# A nanobody against a t-SNARE coiled-coil protein

The starting design is a 124-residue nanobody that lies along an acidic, mostly helical face of a t-SNARE coiled-coil homology domain-containing protein from Picrophilus oshimae. All structures and binding effects here are computed, not measured.

Target: MSVRTDIENLKKQKEILEDFISKLNDAMEDAVTSINDKTDDLELNDDDEQILTEVSLLSEAVEVDMMHLLRDLEELVQGMDDMDKKFKLSK

Starting nanobody: QVQLQESGGGLVQPGGSLRLSCAASGRKFGVYAVGWFRQAPGKGREFVASIGPGGALADYTDSVKGRFTISRDNAKNTMYLQMNNLKPEDTATYYCARSKTFRYRRGEEEYDHWGQGTQVTVSS

Predicted starting complex, target first:
């Protein structure tokens, strides 16, 4: 199996991951928004508000972690591509 | 229910600085992303900057990168826009806005609560 084929297979898995991350971010946003909408008319104490704030902060942290994962994967693929092209490893 | 009020606008010479504030009333300020938009006379409202609920993640339109800094203090229910090296092109009414969600986005349709605006004029 060629180096080019291995790199292309990794690119395909990266694309699948990008799509999954997009769907996960949308689902997370929908869930957080629904909770926040349903609590707008409630009498919240300080502990309740702290929990809602923590949910938003954790949701943001998950999104950031997934963004960093994609960035690192993109850099990995680009580095492999560069080496393959420079040294003609697929030939 | 939530109300947003901008302050800190004014007249300034090119190269000068201003700091805008946006005070939010009510609860749950820290659960939402917030942002700044601006509207020059005869133009549509355009995105300037947005910041996530944690205050660590921010986005800027290209023309203000490196000159403007968005920040927030959730304990004070307040968001800020530090504007440095101001240019005549920055002249506009500046609006603060609260997003529907925790995500800091550029589209004005993503924001459901708006302040009344504060004027910034950059002129010699």
């Amino acid at each position: 199996m060629s180096v080019r084929t291995d790199i292309e297979n990794l690119k395909k898995q990266k694309e699948i991951l990008e799509d999954f991350i997009s769907k996960l971010n949308d689902a997370m946003e929908d869930a957080v928004t629904s909770i926040n909408d349903k609590t707008d008319d409630l009498e919240l104490n300080d502990d309740d508000e702290q929990i809602l704030t923590e949910v938003s902060l954790l949701s943001e942290a998950v999104e950031v972690d997934m963004m960093h994962l994609l960035r690192d994967l993109e850099e990995l693929v680009q580095g492999m591509d560069d080496m393959d092209k420079k040294f003609k490893l697929s030939k | 229910q939530v109300q947003l009020q901008e302050s800190g606008g004014g007249l300034v010479q090119p190269g000068g600085s201003l700091r805008l504030s946006c005070a939010a009333s009510g609860r749950k300020f820290g659960v939402y992303a917030v942002g700044w938009f601006r509207q020059a006379p005869g133009k549509g409202r355009e995105f300037v900057a947005s910041i996530g609920p944690g205050g660590a993640l921010a986005d800027y339109t290209d023309s203000v990168k490196g000159r403007f800094t968005i920040s927030r203090d959730n304990a004070k229910n307040t968001m800020y826009l530090q504007m440095n090296n101001l240019k005549p092109e920055d002249t506009a009414t500046y609006y603060c806005a609260r997003s529907k969600t925790f995500r800091y986005r550029r589209g004005e349709e993503e924001y459901d609560h708006w302040g009344q605006g504060t004027q910034v004029t950059v002129s010699s």

Numbering is sequential along each chain, with no antibody scheme. In CDR1, Arg27 and Lys28 form salt bridges with the target's Asp46, Glu49 and Asp40. CDR2 covers the target's Glu60. In CDR3, Phe102 rests against the target's Val32, while Thr101, Arg103 and Arg105 surround its Glu29.

Each mutant is compared with the template, the best design so far.

## 1. What do R27V, P53A and F102Y do?

Prediction: Affinity is essentially unchanged. Val27 gives up salt bridges to the target's Asp46 and Glu49, and Tyr102 trades target Met28 for Ser56. New CDR2 backbone hydrogen bonds to target Glu60 may offset the losses.

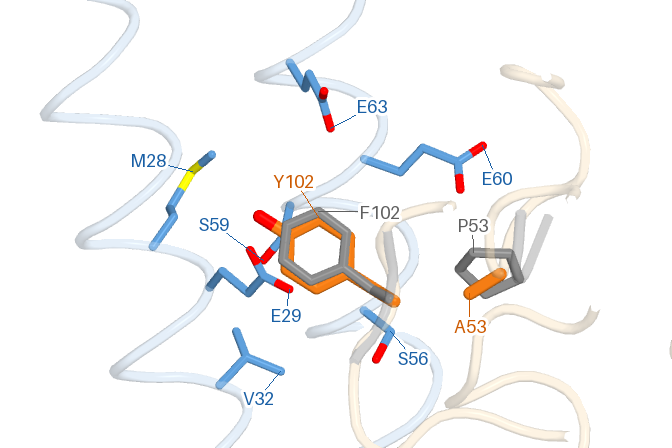
F102Y and P53A near Val32, Ser56 and Glu60, with old side chains gray, new ones orange and target residues blue. Only one of the repeated predictions is pictured each time, with dashes for its possible hydrogen bonds; the description keeps to bonds found in a majority of the models.

## 2. How does a mutant with G54D, L57G and T101D fare?

Prediction: Affinity falls sharply, and the mutant cannot be placed reliably. Gly54 and Thr101 hydrogen-bond to the target's Glu60 and Glu29, so aspartates there probably meet repulsion. Gly57 also removes the side chain touching target Val64.

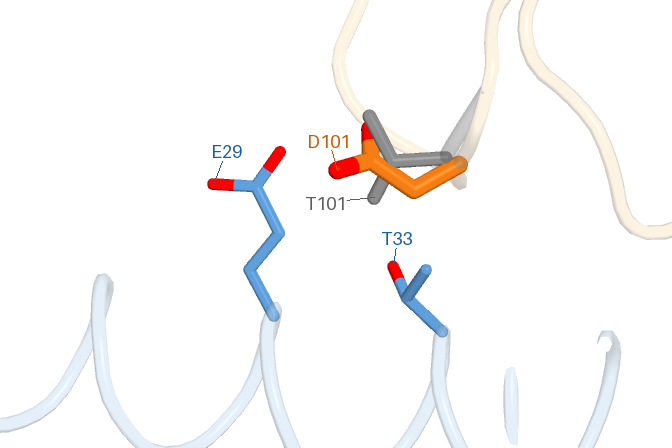
T101D near target Glu29 and Thr33, laid onto the template's pose.

## 3. What follows from G52N, K100S and R103Q?

Prediction: The mutant binds worse, with an uncertain pose. Gly52 and Lys100 only graze the target, but Arg103 pairs with its Asp26, Glu29 and Glu63. Neutral glutamine cannot form those salt bridges, a plausible cost.

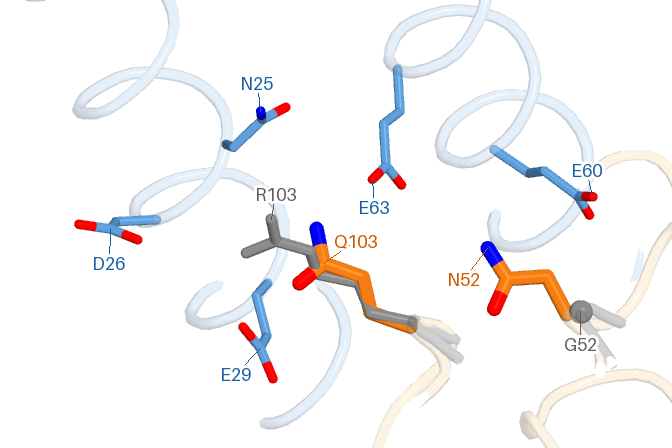
R103Q and G52N near target Asp26, Glu29, Glu60 and Glu63.

## 4. What about F29I, P53G and G54Y?

Prediction: This mutant scores far below the template and has no dependable pose. Phe29 is peripheral, whereas Pro53 and Gly54 sit against the target's Glu60. Glycine may loosen the loop, and tyrosine may crowd it.

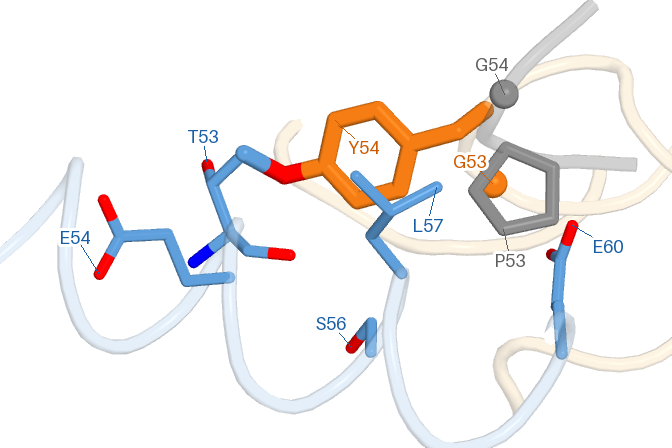
G54Y and P53G near target Ser56, Leu57 and Glu60.

## 5. How do G30Y, Y32N and R103H affect binding?

Prediction: A much weaker binder is expected, its placement unresolved. Tyr30 adds bulk near the target's Thr53, Asn32 removes the ring lying on target Asn36, and short, mostly neutral histidine probably cannot replace Arg103's salt bridges.

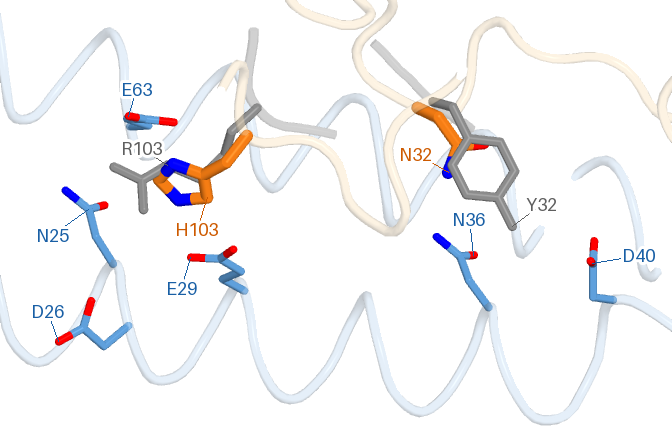
R103H and Y32N near target Asp26, Glu29, Asn36 and Glu63.

## 6. What happens with L57Y, T101S and R103L?

Prediction: Affinity falls, and no trustworthy pose emerges. Serine keeps the hydroxyl that Thr101 offers the target's Glu29, and Tyr57 enlarges a side chain beside target Val64. Putting nonpolar Leu103 among carboxylates seems the likeliest problem.

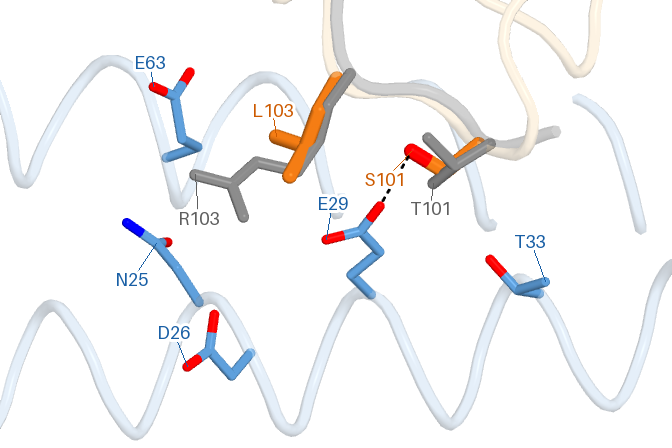
R103L and T101S near target Asp26, Glu29 and Glu63.

## 7. Do K28G, V31A and R105S make a difference?

Prediction: The mutant scores about level with the template. Gly28 sheds lysine's bonds to the target's Asn36, Thr39 and Asp40, and Ser105 lets go of target Glu29. Ala31 keeps its backbone bond to target Ser56. The nanobody's Arg98 now pairs with Asp40, perhaps compensating.

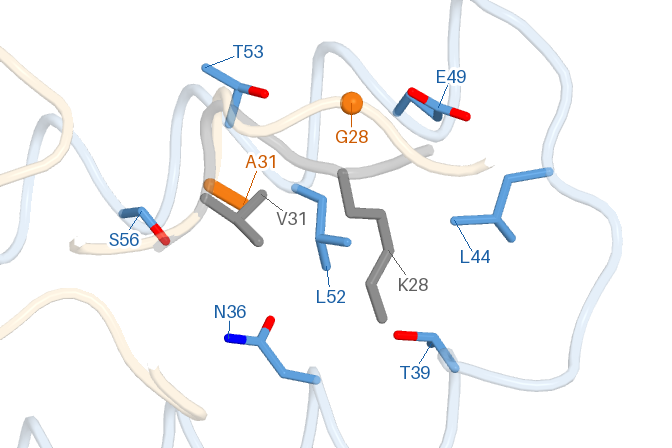
K28G and V31A near target Asn36, Thr39, Leu52 and Ser56.

## 8. Where do R27H, G54R and T101W lead?

Prediction: Binding is much worse, and the pose is in doubt. His27 likely forfeits arginine's salt bridges, while Trp101 removes the hydroxyl bonded to the target's Glu29. Arg54 complements target Glu60 in charge but may be too large.

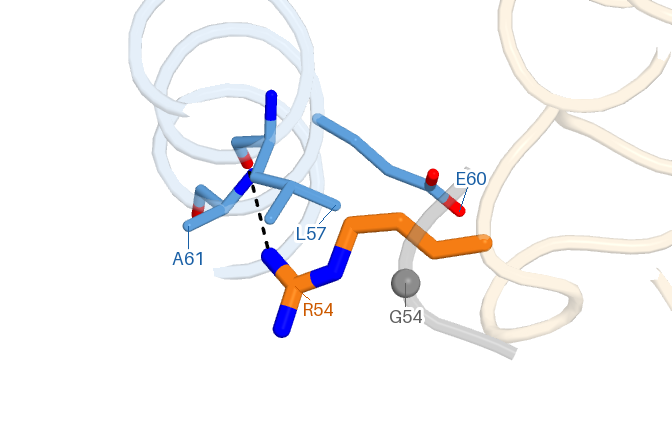
G54R near target Leu57, Glu60 and Ala61.

## 9. What is the effect of V31Q, P53Y and R103K?

Prediction: Affinity drops steeply, with no convincing placement. Gln31 and Tyr53 add bulk where valine and proline sit close to the target's Ser56. Lys103 stays positive but may bridge several acids less well than arginine's broad guanidinium group.

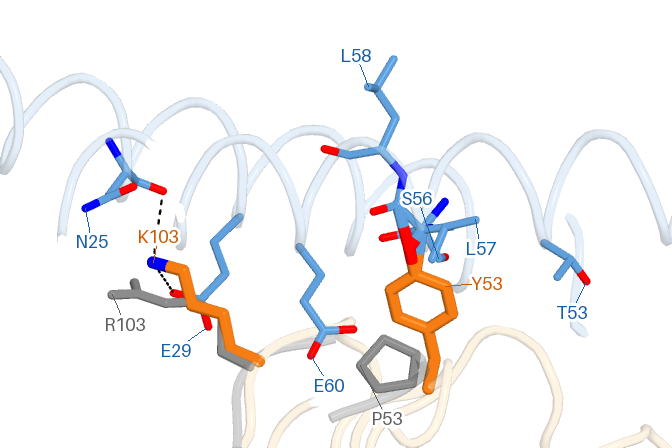
R103K and P53Y near target Glu29, Ser56 and Glu60.

## 10. How do Y32N, Y104K and R105K compare with the template?

Prediction: The mutant scores below it. Lys105 preserves the salt bridge to the target's Glu29, and Lys104 loses only a faint contact. Asn32 scarcely reaches target Asn36, and the nanobody's Arg27 shifts from target Asp46 to Asp40, so a disturbed CDR1 may be responsible.

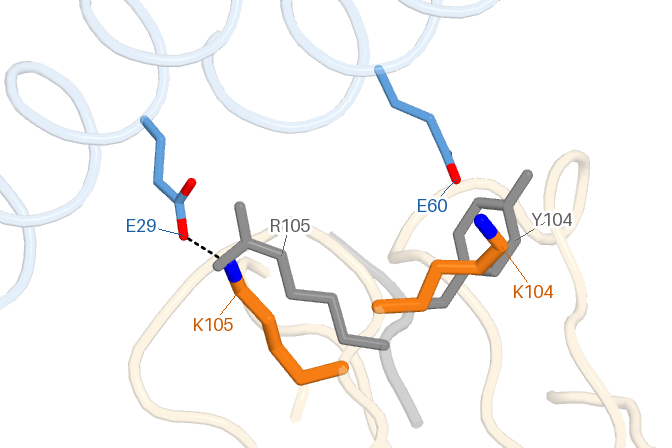
R105K and Y104K near target Glu29 and Glu60.

## 11. What comes of V31A, T101S and F102Y?

Prediction: Affinity rises, and this mutant becomes the template. Ala31 and Ser101 retain hydrogen bonds to the target's Ser56 and Glu29, though Ala31 leaves target Leu52 and Tyr102 leaves Met28. The nanobody's Tyr32 gains a hydrogen bond to target Asp40, and its Arg98 a salt bridge. Smaller side chains may let the loops settle, but no mutation can be credited alone.

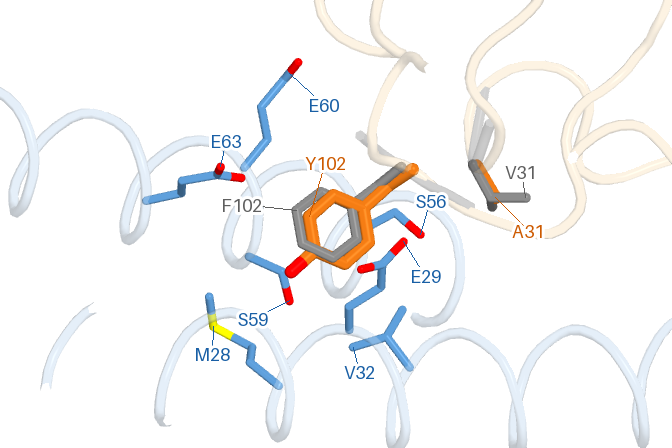
F102Y and V31A near target Met28, Val32, Ser56 and Glu60.

## 12. What do A31D, Y32F and R98Y change?

Prediction: The mutant binds far worse than the new template, and its pose is unreliable. Phe32 and Tyr98 remove the hydroxyl and charge that hold the target's Asp40, while Asp31 brings negative charge to an acidic surface. Each could contribute.

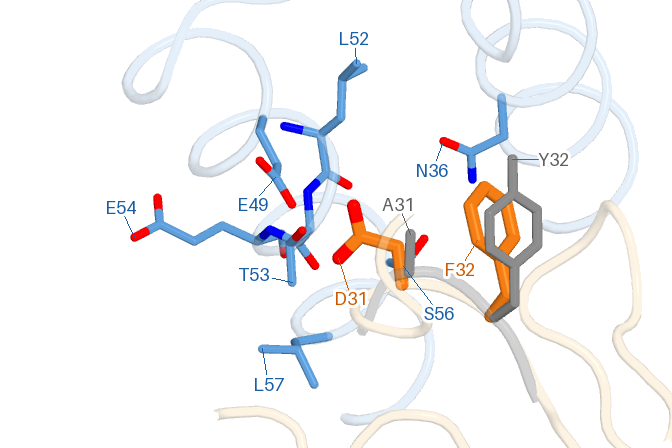
A31D and Y32F near target Asn36, Leu52 and Ser56, laid onto the template's pose.

## 13. How does the design respond to R27T, G30L and G54S?

Prediction: A weaker binder is expected. Thr27 replaces salt bridges to the target's Asp46 and Glu49 with a hydrogen bond to Glu49, and neighboring Lys28 rearranges. Leu30 stays marginal, and Ser54 adds a bond to target Glu60. Since the first mutant lost Arg27 without net cost, these contacts explain the fall only partly.

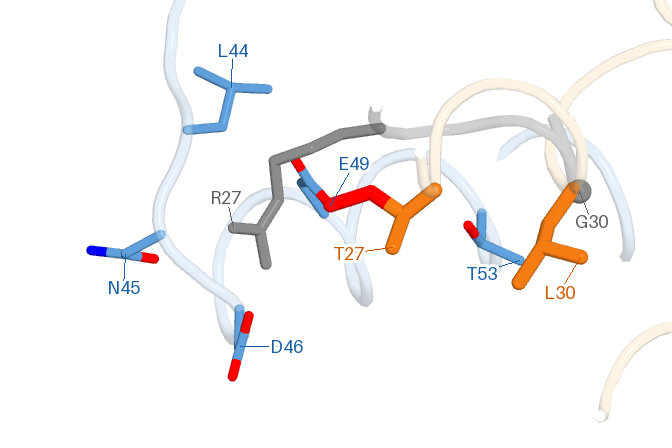
R27T and G30L near target Asp46, Glu49 and Thr53.

## 14. What results from G52S, G54A and Y104I?

Prediction: Affinity rises greatly, making this the template. Where Gly52 only brushed the target's Glu60, Ser52 presses against it and donates a hydrogen bond. Ala54 keeps its backbone bond to that glutamate, and the nanobody's Ala56 adds another. Ile104, like the tyrosine before it, makes no lasting contact. A better cradle for Glu60 is the likely explanation, though the mutations are not separated.

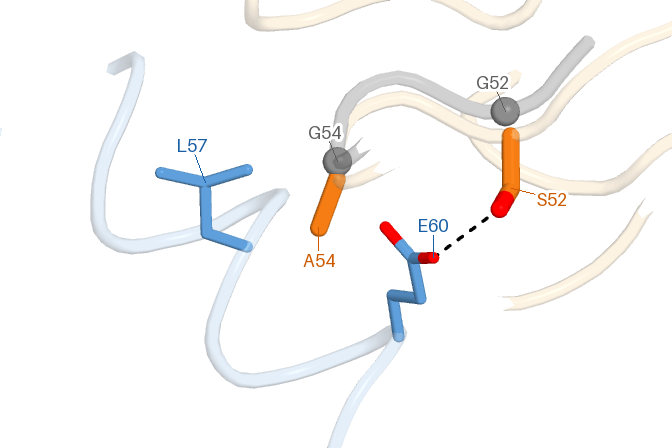
G54A and G52S near target Leu57 and Glu60.

## 15. What about G55E, Y102F and R103E?

Prediction: The mutant binds worse. Phe102 touches the same target residues as tyrosine, and Glu55 remains at the edge. Glu103 swaps arginine's salt bridges for like-charge encounters with the target's Glu29 and Glu63, the probable cause.

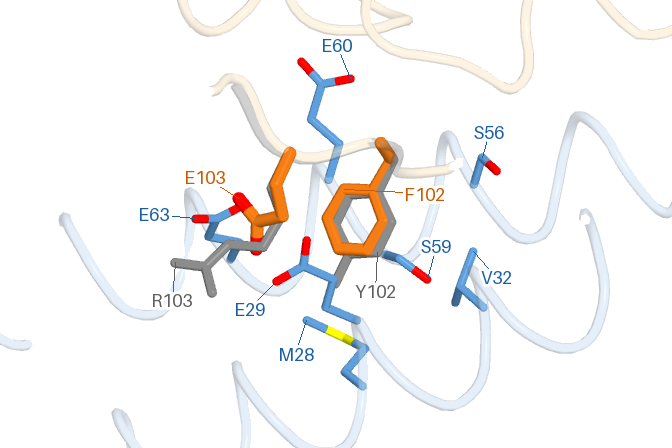
Y102F and R103E near target Glu29, Val32, Glu60 and Glu63.

## 16. How do A56M, L57Y and S101V fare?

Prediction: The mutant scores below the template. Met56 gains contact with the target's Val64, and Tyr57 with its Glu63. Val101, however, cannot hydrogen-bond to target Glu29, and the nanobody's Arg103 loses its salt bridge there. These polar losses may outweigh the added packing.

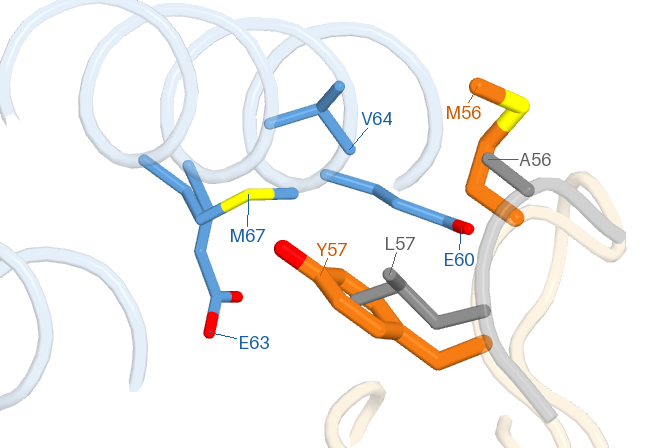
L57Y and A56M near target Glu60, Glu63, Val64 and Met67.

## What does this target want?

Mutant 14 is the best design, carrying V31A, G52S, G54A, T101S, F102Y and Y104I. It is predicted to bind far better than the start, with a confidently modelled interface.

Final nanobody: QVQLQESGGGLVQPGGSLRLSCAASGRKFGAYAVGWFRQAPGKGREFVASISPAGALADYTDSVKGRFTISRDNAKNTMYLQMNNLKPEDTATYYCARSKSYRIRRGEEEYDHWGQGTQVTVSS

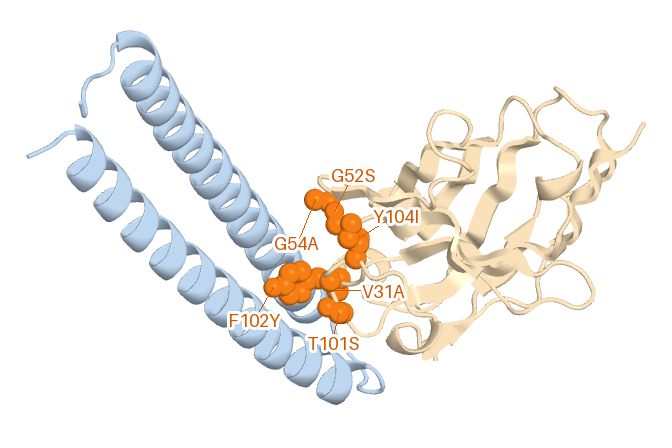
The final complex, target pale blue and nanobody pale orange, with changed side chains as orange spheres.

Because mutations always come in groups, preferences at single positions are inferences. The predictions favor hydrogen-bond donors and positive charges fitted closely to the target's acids.

Around target Glu29, they favor arginine at 103, which also reaches Asp26 and Glu63, and a small hydroxyl side chain at 101. Every mutant replacing Arg103 scores lower, even with lysine. Around target Glu60, they favor a compact CDR2, with Ser52 and the backbones of Ala54 and Ala56 as donors.

The nanobody's Tyr32 and Arg98 hold target Asp40, and a small residue at 31 suits the spot by target Ser56. An aromatic ring at 102 covers target Val32, and leucine at 57 meets target Val64 and Met67. Arg27, Lys28 and Arg105 add polar contacts but appear more replaceable.

The predictions argue against acidic side chains facing the target's carboxylates, bulk at nanobody positions 31, 53 and 54, and losing the hydroxyl at 32 or 101.